Biochemist: The target is the small subunit of nitrite reductase [NAD(P)H] from Gammaproteobacteria: MDRIMSEHSSWISVGKRGDLVPGAGVGARVGQQQIAIFWLEESPEQLYATANLCPFAGVNIIARGIVGDIGGEPVVASPLHKEHFSLLDGRCFEHPEVSLPIWQARLQGDDLQVREPEIMQLLVS
The starting minibinder, our first reference, is: PKAFIFPQSQYKPKKPNPNKPKVELSFYNPPSGKEKTVEADANDPEEIIAAIKELDAFMEEVIAAQ

Predicted starting complex, target first:
Amino acid sequence: MDRIMSEHSSWISVGKRGDLVPGAGVGARVGQQQIAIFWLEESPEQLYATANLCPFAGVNIIARGIVGDIGGEPVVASPLHKEHFSLLDGRCFEHPEVSLPIWQARLQGDDLQVREPEIMQLLVS
Amino acid sequence: PKAFIFPQSQYKPKKPNPNKPKVELSFYNPPSGKEKTVEADANDPEEIIAAIKELDAFMEEVIAAQ
């Protein structure tokens, strides 16, 4: 059976549990990419991560956004232009043709880890 | 280190000035203890964008100096 769909992506350590801010975003730099990490609740390890670059403003501002909820879906609002992005799939509610890249985030014990999405693997022939 | 975290900066109004409201944008890197704060006109998106770019440049300095 072919295992090329297994979890081959590497988790990257970016910080610690204590670096997270409940109900808010923090930024992280991974290689040349800047990402935003959000912790929505104090108890559960409900972490979300996105690119930090706002496609409308052209600057790394998403981690400074306001976390909220639209119809039960977690979102972050740009503090500059009020666009709302889904923390689940990155789509912009005001401009559905635009989206943020979504990353994965988790806590392994005290270690805060992120993983880049697998989209680049679809380009391989 | 190739990766590091910084806390969310606030869009926080300074003491009110009805003619020129301000926001304060900050960067703090816990492992290095380095921090920087930039003020911008709350009603001027280009000034806010410039402030973010200044903080990003400071971040690059922190990374390079580590």

Structural biologist: Every structure and every verdict on binding here is a computed prediction drawn from a modelled interface, not a measurement.

Biochemist: First candidate: Lys2Arg, in the loop before the binder's first strand. Tell me if it compromises binding.

Structural biologist: No, predicted binding is intact, about level with the reference. Lys2 only grazes the target's Arg29 and Gly31, and Arg2 still grazes Arg29. The swap keeps the positive charge at a spot with little contact, which probably explains the small effect. The reference stays as it was.

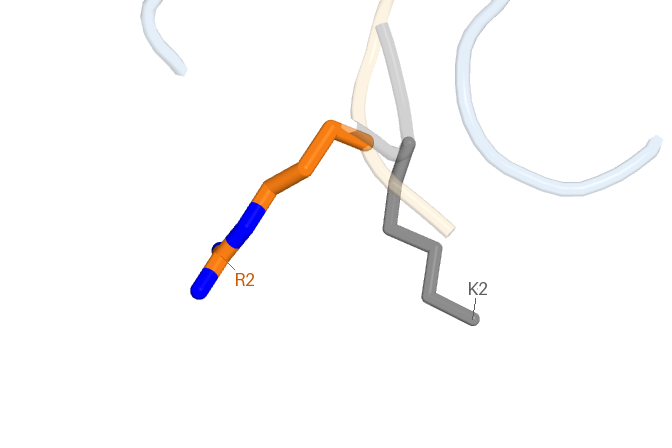
Close-up of Lys2Arg, with the old side chain in gray and the new one in orange; no target residue is close enough to be drawn. The close-ups each come from a single predicted structure, whose polar contacts are dashed; some don't hold up in repeat predictions, and the text doesn't count them.

Biochemist: Next, Gln8Gly, in strand 1. Would this candidate bind the target more tightly or more loosely than the reference?

Structural biologist: Neither; it is predicted to bind about as well. Gln8 lies against the target's Arg64, and Gly8, with no side chain, has no steady contact. The binder's Ser9 also loses its hydrogen bond to Arg64, but its Tyr11 now packs there. That new contact may offset the losses. The reference is unchanged.

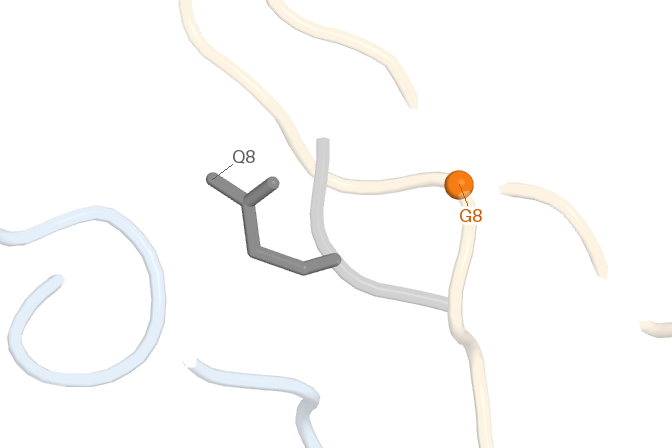
Close-up of Gln8Gly, with the old binder laid onto the new pose; no target residue is close enough to be drawn.

Biochemist: If you tried Ile5Gln/Phe6Arg/Ser9Trp, three swaps along strand 1, what outcome for binding would you anticipate?

Structural biologist: Essentially no change, by prediction, though the pose shifts. Ile5 gives up its packing on the target's Val14, Asp19 and Val26. Phe6 gives up a backbone pairing with Gly27 and packing on Gly27, Ala28 and Gln34. Trp9 merely grazes Arg64, where Ser9 had a hydrogen bond. The one gain is the binder's Pro30 against Asp19. These contacts don't explain why the prediction holds level, and the reference stays.

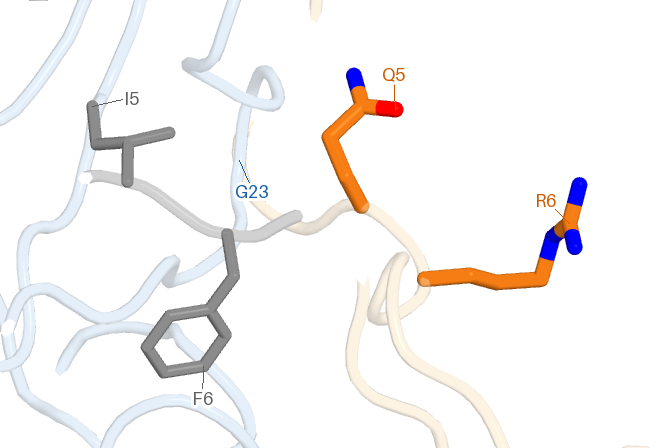
Close-up of Ile5Gln and Phe6Arg, with the old binder laid onto the new pose and the target's Gly23 drawn.

Biochemist: Say what Ser9Gly/Leu55Ala does to the interaction. Ser9 is in strand 1, Leu55 in helix 1.

Structural biologist: It loosens the interaction, according to the model. Ser9 bonds to and packs on the target's Arg64; Gly9 keeps only a hydrogen bond from its backbone. Leu55 touches Arg64 lightly, and Ala55 doesn't reach it steadily. Both swaps trim side chains near Arg64, a likely reason for the decline, but their shares can't be separated. The reference stays.

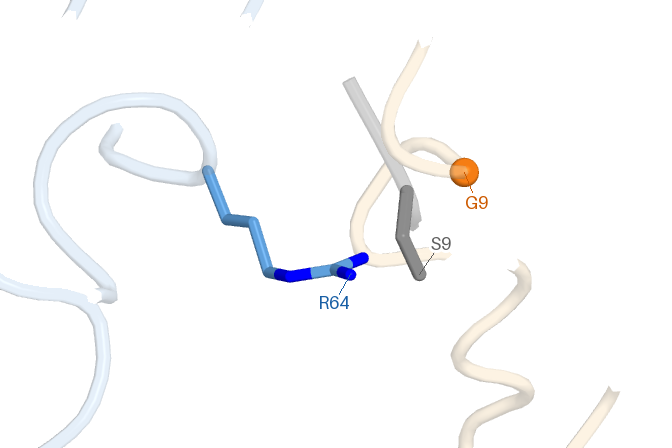
Close-up of Ser9Gly, with the target's Arg64 drawn.

Biochemist: Does Ile48Val/Glu60Pro, both in helix 1, weaken or strengthen binding?

Structural biologist: It weakens it, as predicted. Val48 still packs on the target's Leu80, as Ile48 does. Glu60 forms a salt bridge with Arg29, and Pro60 makes no steady contact. The binder's Ile63 also comes away from Arg29. Losing a negative charge opposite an arginine is a plausible cause, though the pair was tested together. The reference remains.

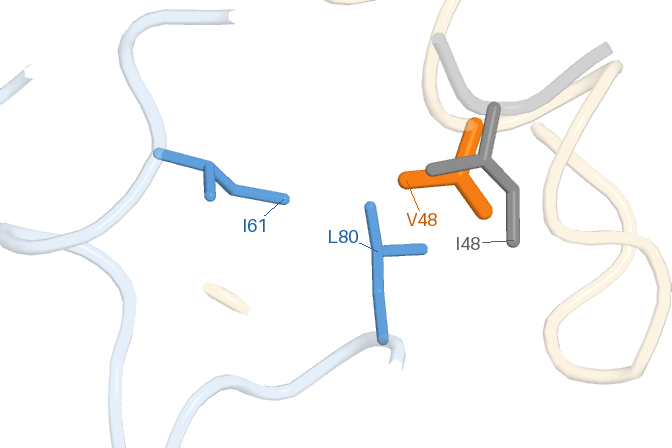
Close-up of Ile48Val, with the target's Ile61 and Leu80 drawn.

Biochemist: If we swap in Phe4Met, in strand 1, does the binder hold onto the target any differently?

Structural biologist: Not really; the predicted hold is about the same. Phe4 pairs backbone to backbone with the target's Arg29 and also packs on it. Met4 keeps the pairing but loses the packing. Because the surviving bond doesn't depend on the side chain, the swap is probably tolerated for that reason. The reference is still the starting design.

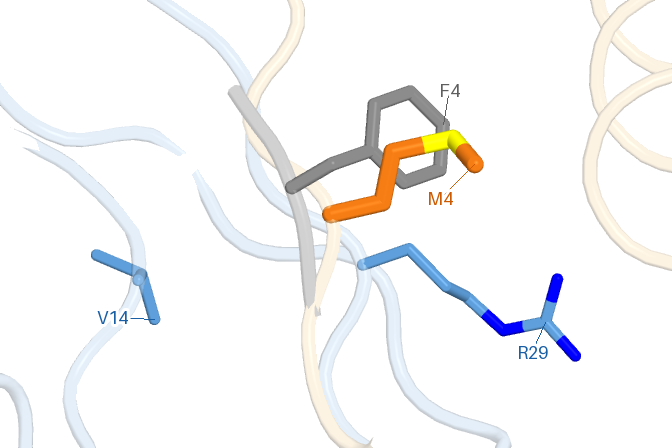
Close-up of Phe4Met, with the target's Val14 and Arg29 drawn.

Biochemist: Now Phe4Arg/Leu25Lys/Ile52Gln, in strand 1, strand 2 and helix 1. Tell me if it compromises binding.

Structural biologist: Yes, severely, in the prediction. In the reference, Phe4 pairs with and packs on the target's Arg29, Leu25 grazes Arg64, and Ile52 packs on Val59, Ile61 and Arg64. The model can't place the variant reliably, so its new contacts can't be read. Two added positive charges facing arginines, and a polar side chain replacing a greasy one, may all contribute. The reference stays.

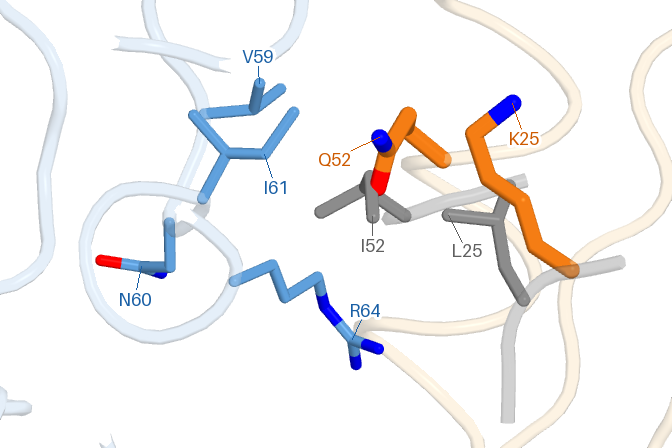
Close-up of Ile52Gln and Leu25Lys, with the variant laid onto the earlier design's pose and the target's Val59, Asn60, Ile61 and Arg64 drawn.

Biochemist: Would Pro30Ala/Ile48Val/Glu60Met bind more tightly or more loosely than the reference? Pro30 is in a loop; the others are in helix 1.

Structural biologist: More loosely, by prediction. Pro30 brushes the target's Asp19, and Ala30 has no steady contact. Val48 keeps the packing on Leu80. Met60 packs on Arg29 but, being uncharged, can't form Glu60's salt bridge. That lost charge pairing is a reasonable suspect, not a proven one in a triple swap. The reference is kept.

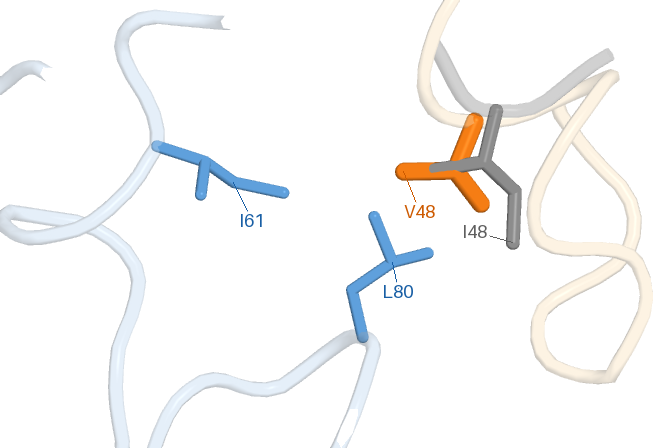
Close-up of Ile48Val in this triple swap, with the target's Ile61 and Leu80 drawn.

Biochemist: And Ala3Ile/Pro30Asp/Asp56Glu, in strand 1, the loop and helix 1? What outcome would you anticipate?

Structural biologist: A decline, the model suggests. Ala3 packs on the target's Val14 and Val30; Ile3 moves to Asp19 and Val26. Glu56 keeps Asp56's hydrogen bond to Asn60 and adds one to Gln34. Asp30, however, sits close to Asp19, and those like charges should repel, which may outweigh the gains. Ser9 also loses its hydrogen bond to Arg64. The reference stays.

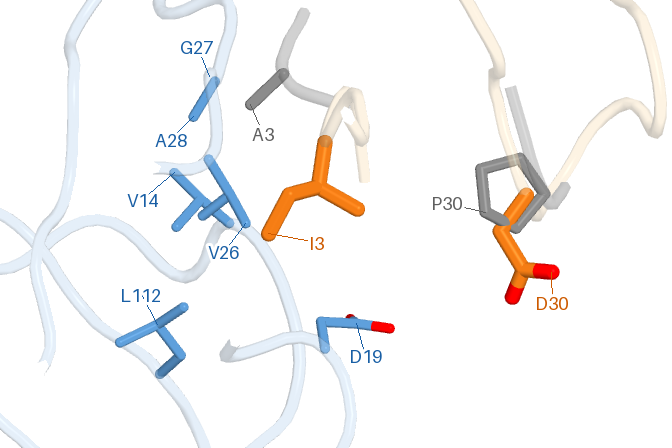
Close-up of Ala3Ile and Pro30Asp, with the old binder laid onto the new pose and the target's Val14, Asp19, Val26, Gly27, Ala28 and Leu112 drawn.

Biochemist: Say what Pro7Arg/Pro13Leu does to the interaction. Both are in strand 1.

Structural biologist: It tightens the interaction, by prediction, and this candidate becomes the reference. Pro7 only grazes the target's Val26, whereas Arg7 packs on Val21 and its side chain hydrogen-bonds to the backbone of Gly18. Position 13 has no steady contact before or after. Arg7's new polar contact probably helps, but Leu13 was never tested apart from it.

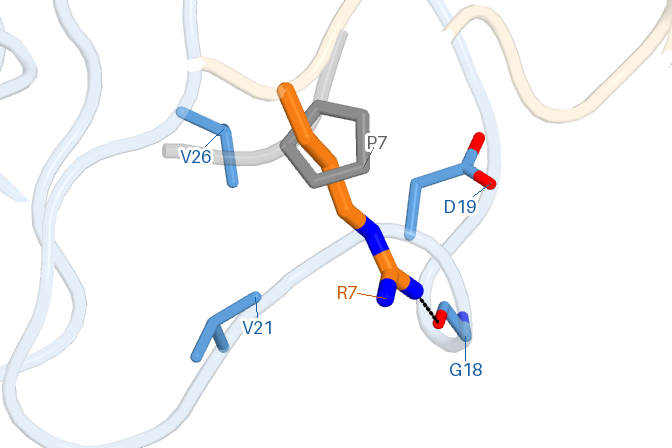
Close-up of Pro7Arg, with the target's Gly18, Asp19, Val21 and Val26 drawn.

Biochemist: On that new reference, does Phe6Met in strand 1 weaken or strengthen binding?

Structural biologist: Neither; predicted binding is steady. Phe6 pairs through its backbone with the target's Gly27 and packs on Gly27, Ala28, Arg29 and Gln34. Met6 retains only the packing on Gly27 and Ala28. Methionine is also greasy, so it may cover enough of that surface to compensate. The reference doesn't move.

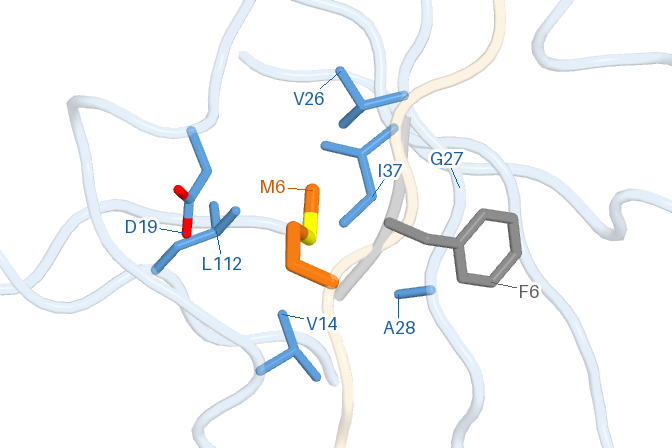
Close-up of Phe6Met, with the target's Val14, Asp19, Val26, Gly27, Ala28, Ile37 and Leu112 drawn.

Biochemist: If we swap in Pro1Trp/Ile52Trp/Asp56Thr, the first at the chain's start and the others in helix 1, does the hold change?

Structural biologist: Yes, it loses hold badly in the prediction. Trp1 actually gains contact, reaching the target's Val30 and Gly31 as well as Ile12. Trp52 keeps Ile61 and picks up Arg64 but loses Val59. Thr56 only brushes Gln34, where Asp56 bonds to both Gln34 and Asn60. The bulk at 52 and the lost acid at 56 are both possible causes, and the trio can't separate them. The reference stays.

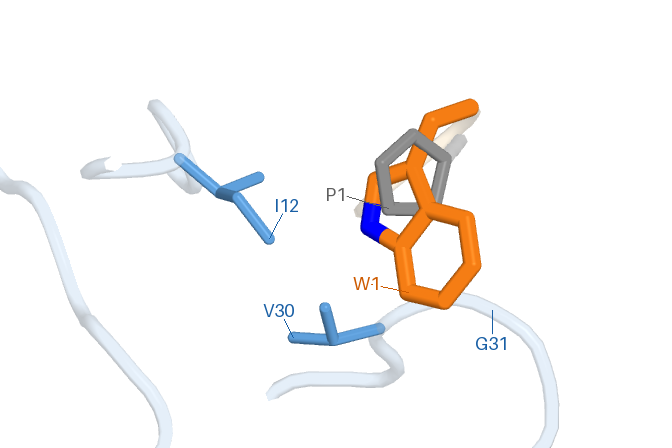
Close-up of Pro1Trp, with the target's Ile12, Val30 and Gly31 drawn.

Biochemist: Tell me if Lys2Asn/Gln10Met/Ile52Val compromises binding. These are in the loop, strand 1 and helix 1.

Structural biologist: It doesn't; it strengthens predicted binding, and all three swaps carry forward. Asn2 keeps the backbone pairing with the target's Gly31 that Lys2 has in this reference. Gln10 grazes Ala24, Arg64 and Gly65, while Met10 packs on Arg64 and Pro79. Val52 holds Val59 and Ile61 and adds Asn60. Met10's greasier side chain likely suits Pro79, but the gain belongs to the trio.

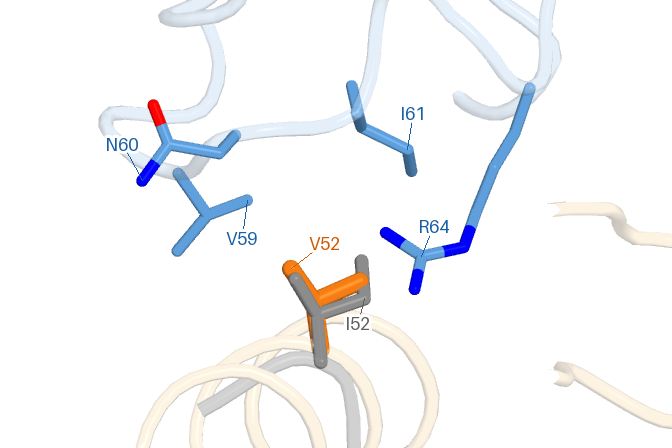
Close-up of Ile52Val, with the target's Val59, Asn60, Ile61 and Arg64 drawn.

Biochemist: Would Asn2Leu, back in that loop, bind more tightly or more loosely?

Structural biologist: Neither; it is expected to bind about as well. Asn2's backbone pairing with the target's Gly31 gives way to light touches on Arg29, Val30 and Gly31. Those may make up for the lost bond. Asn2 stays in the reference.

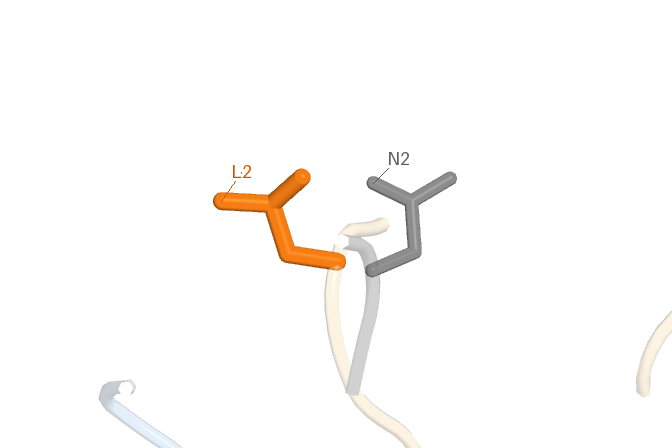
Close-up of Asn2Leu; no target residue is close enough to be drawn.

Biochemist: If you tried Val52Phe alone in helix 1, what would you anticipate?

Structural biologist: A decline in predicted binding. Val52 packs on the target's Val59, Asn60 and Ile61; Phe52 keeps only Ile61. Nearby, the binder's Ser9 loses its backbone hydrogen bond to Arg64 and Pro1 loses Ile12. The larger ring probably fits poorly here, and as a single swap, this one bears the result alone. Val52 stays.

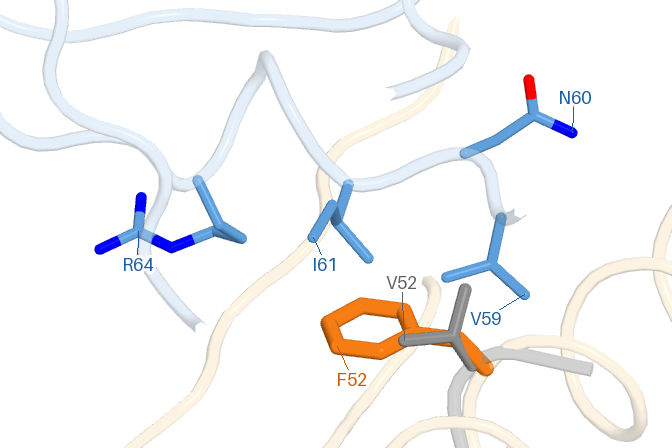
Close-up of Val52Phe, with the target's Val59, Asn60, Ile61 and Arg64 drawn.

Biochemist: Say what Ile48Val/Leu55Phe, both in helix 1, does to the interaction.

Structural biologist: It loosens it, in the model's estimate. Yet Val48 still packs on the target's Leu80, and Phe55 packs on Arg64, which Leu55 only grazes. The binder's Phe4, Ile5 and Leu25 gain contacts too. The contacts don't explain this decline. The reference holds.

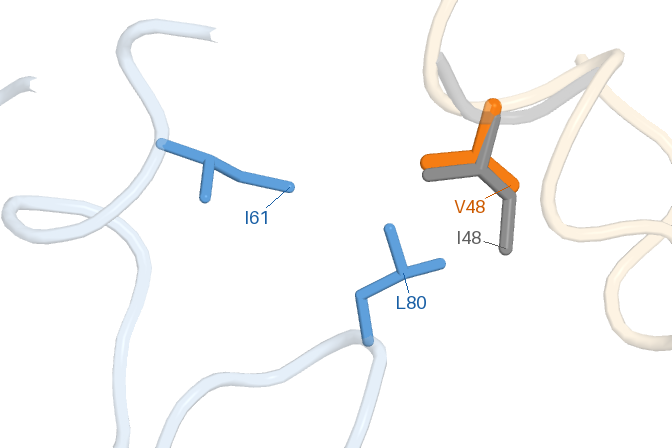
Close-up of Ile48Val beside Leu55Phe, with the target's Ile61 and Leu80 drawn.

Biochemist: Does Phe27Leu, in strand 2, weaken or strengthen binding?

Structural biologist: It strengthens it, by prediction, and becomes the reference. Phe27 has no steady contact, and Leu27 just grazes the target's Arg64. The visible gains lie elsewhere: Arg7 adds a hydrogen bond to the backbone of Asp19, and Gln8 now bonds to Arg64 and packs on Gly27. The smaller side chain may let the neighbouring strand settle better.

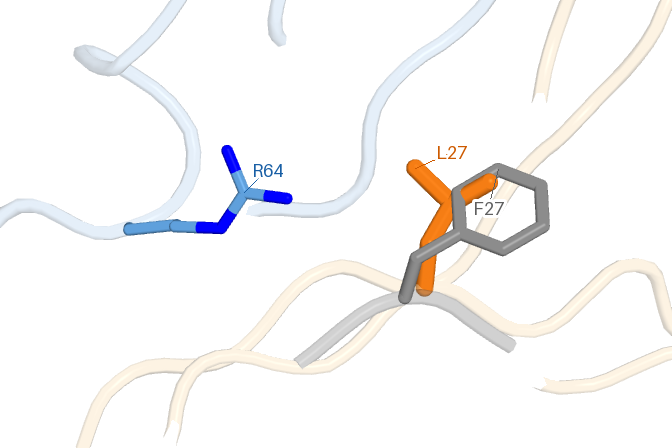
Close-up of Phe27Leu, with the target's Arg64 drawn.

Biochemist: Where does that leave the design?

Structural biologist: This last reference is the best overall, predicted to be far better than the start. It carries Lys2Asn, Pro7Arg, Gln10Met, Pro13Leu, Phe27Leu and Ile52Val: PNAFIFRQSMYKLKKPNPNKPKVELSLYNPPSGKEKTVEADANDPEEIIAAVKELDAFMEEVIAAQ

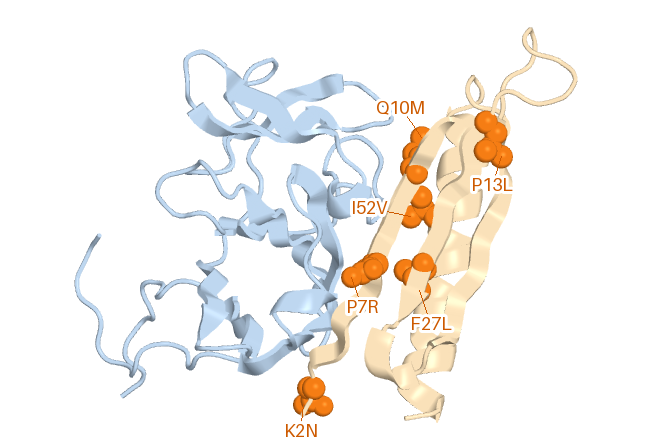
The whole final complex, with the target in pale blue, the binder in pale orange, and the side chains that differ from the start as orange spheres.

Biochemist: So what does this target want from a binder?

Structural biologist: The predictions favor a first strand that pairs with the target's Gly27, Arg29 and Gly31 through its backbone. Side chains at 2, 4 and 6 then have some freedom, though Phe4Arg appeared in a candidate that failed badly. At 7, an arginine that reaches the backbone of Gly18 and Asp19 looks useful, and at 10, a greasy methionine against Arg64 and Pro79; both arrived with other swaps.

On the helix, position 52 wants a compact, branched, greasy side chain against Val59 and Ile61. Phenylalanine there lowers predicted binding by itself, and tryptophan and glutamine appear only in candidates that did far worse. Keep an acid at 60 for Arg29 and aspartate at 56 for Asn60 and Gln34, although every swap at those sites came with others. Ile48 is best left alone, with the same doubt: valine keeps the Leu80 contact, yet each candidate carrying it declined. Finally, avoid a negative charge at 30, near Asp19, and be wary of adding positive charge opposite Arg29 and Arg64.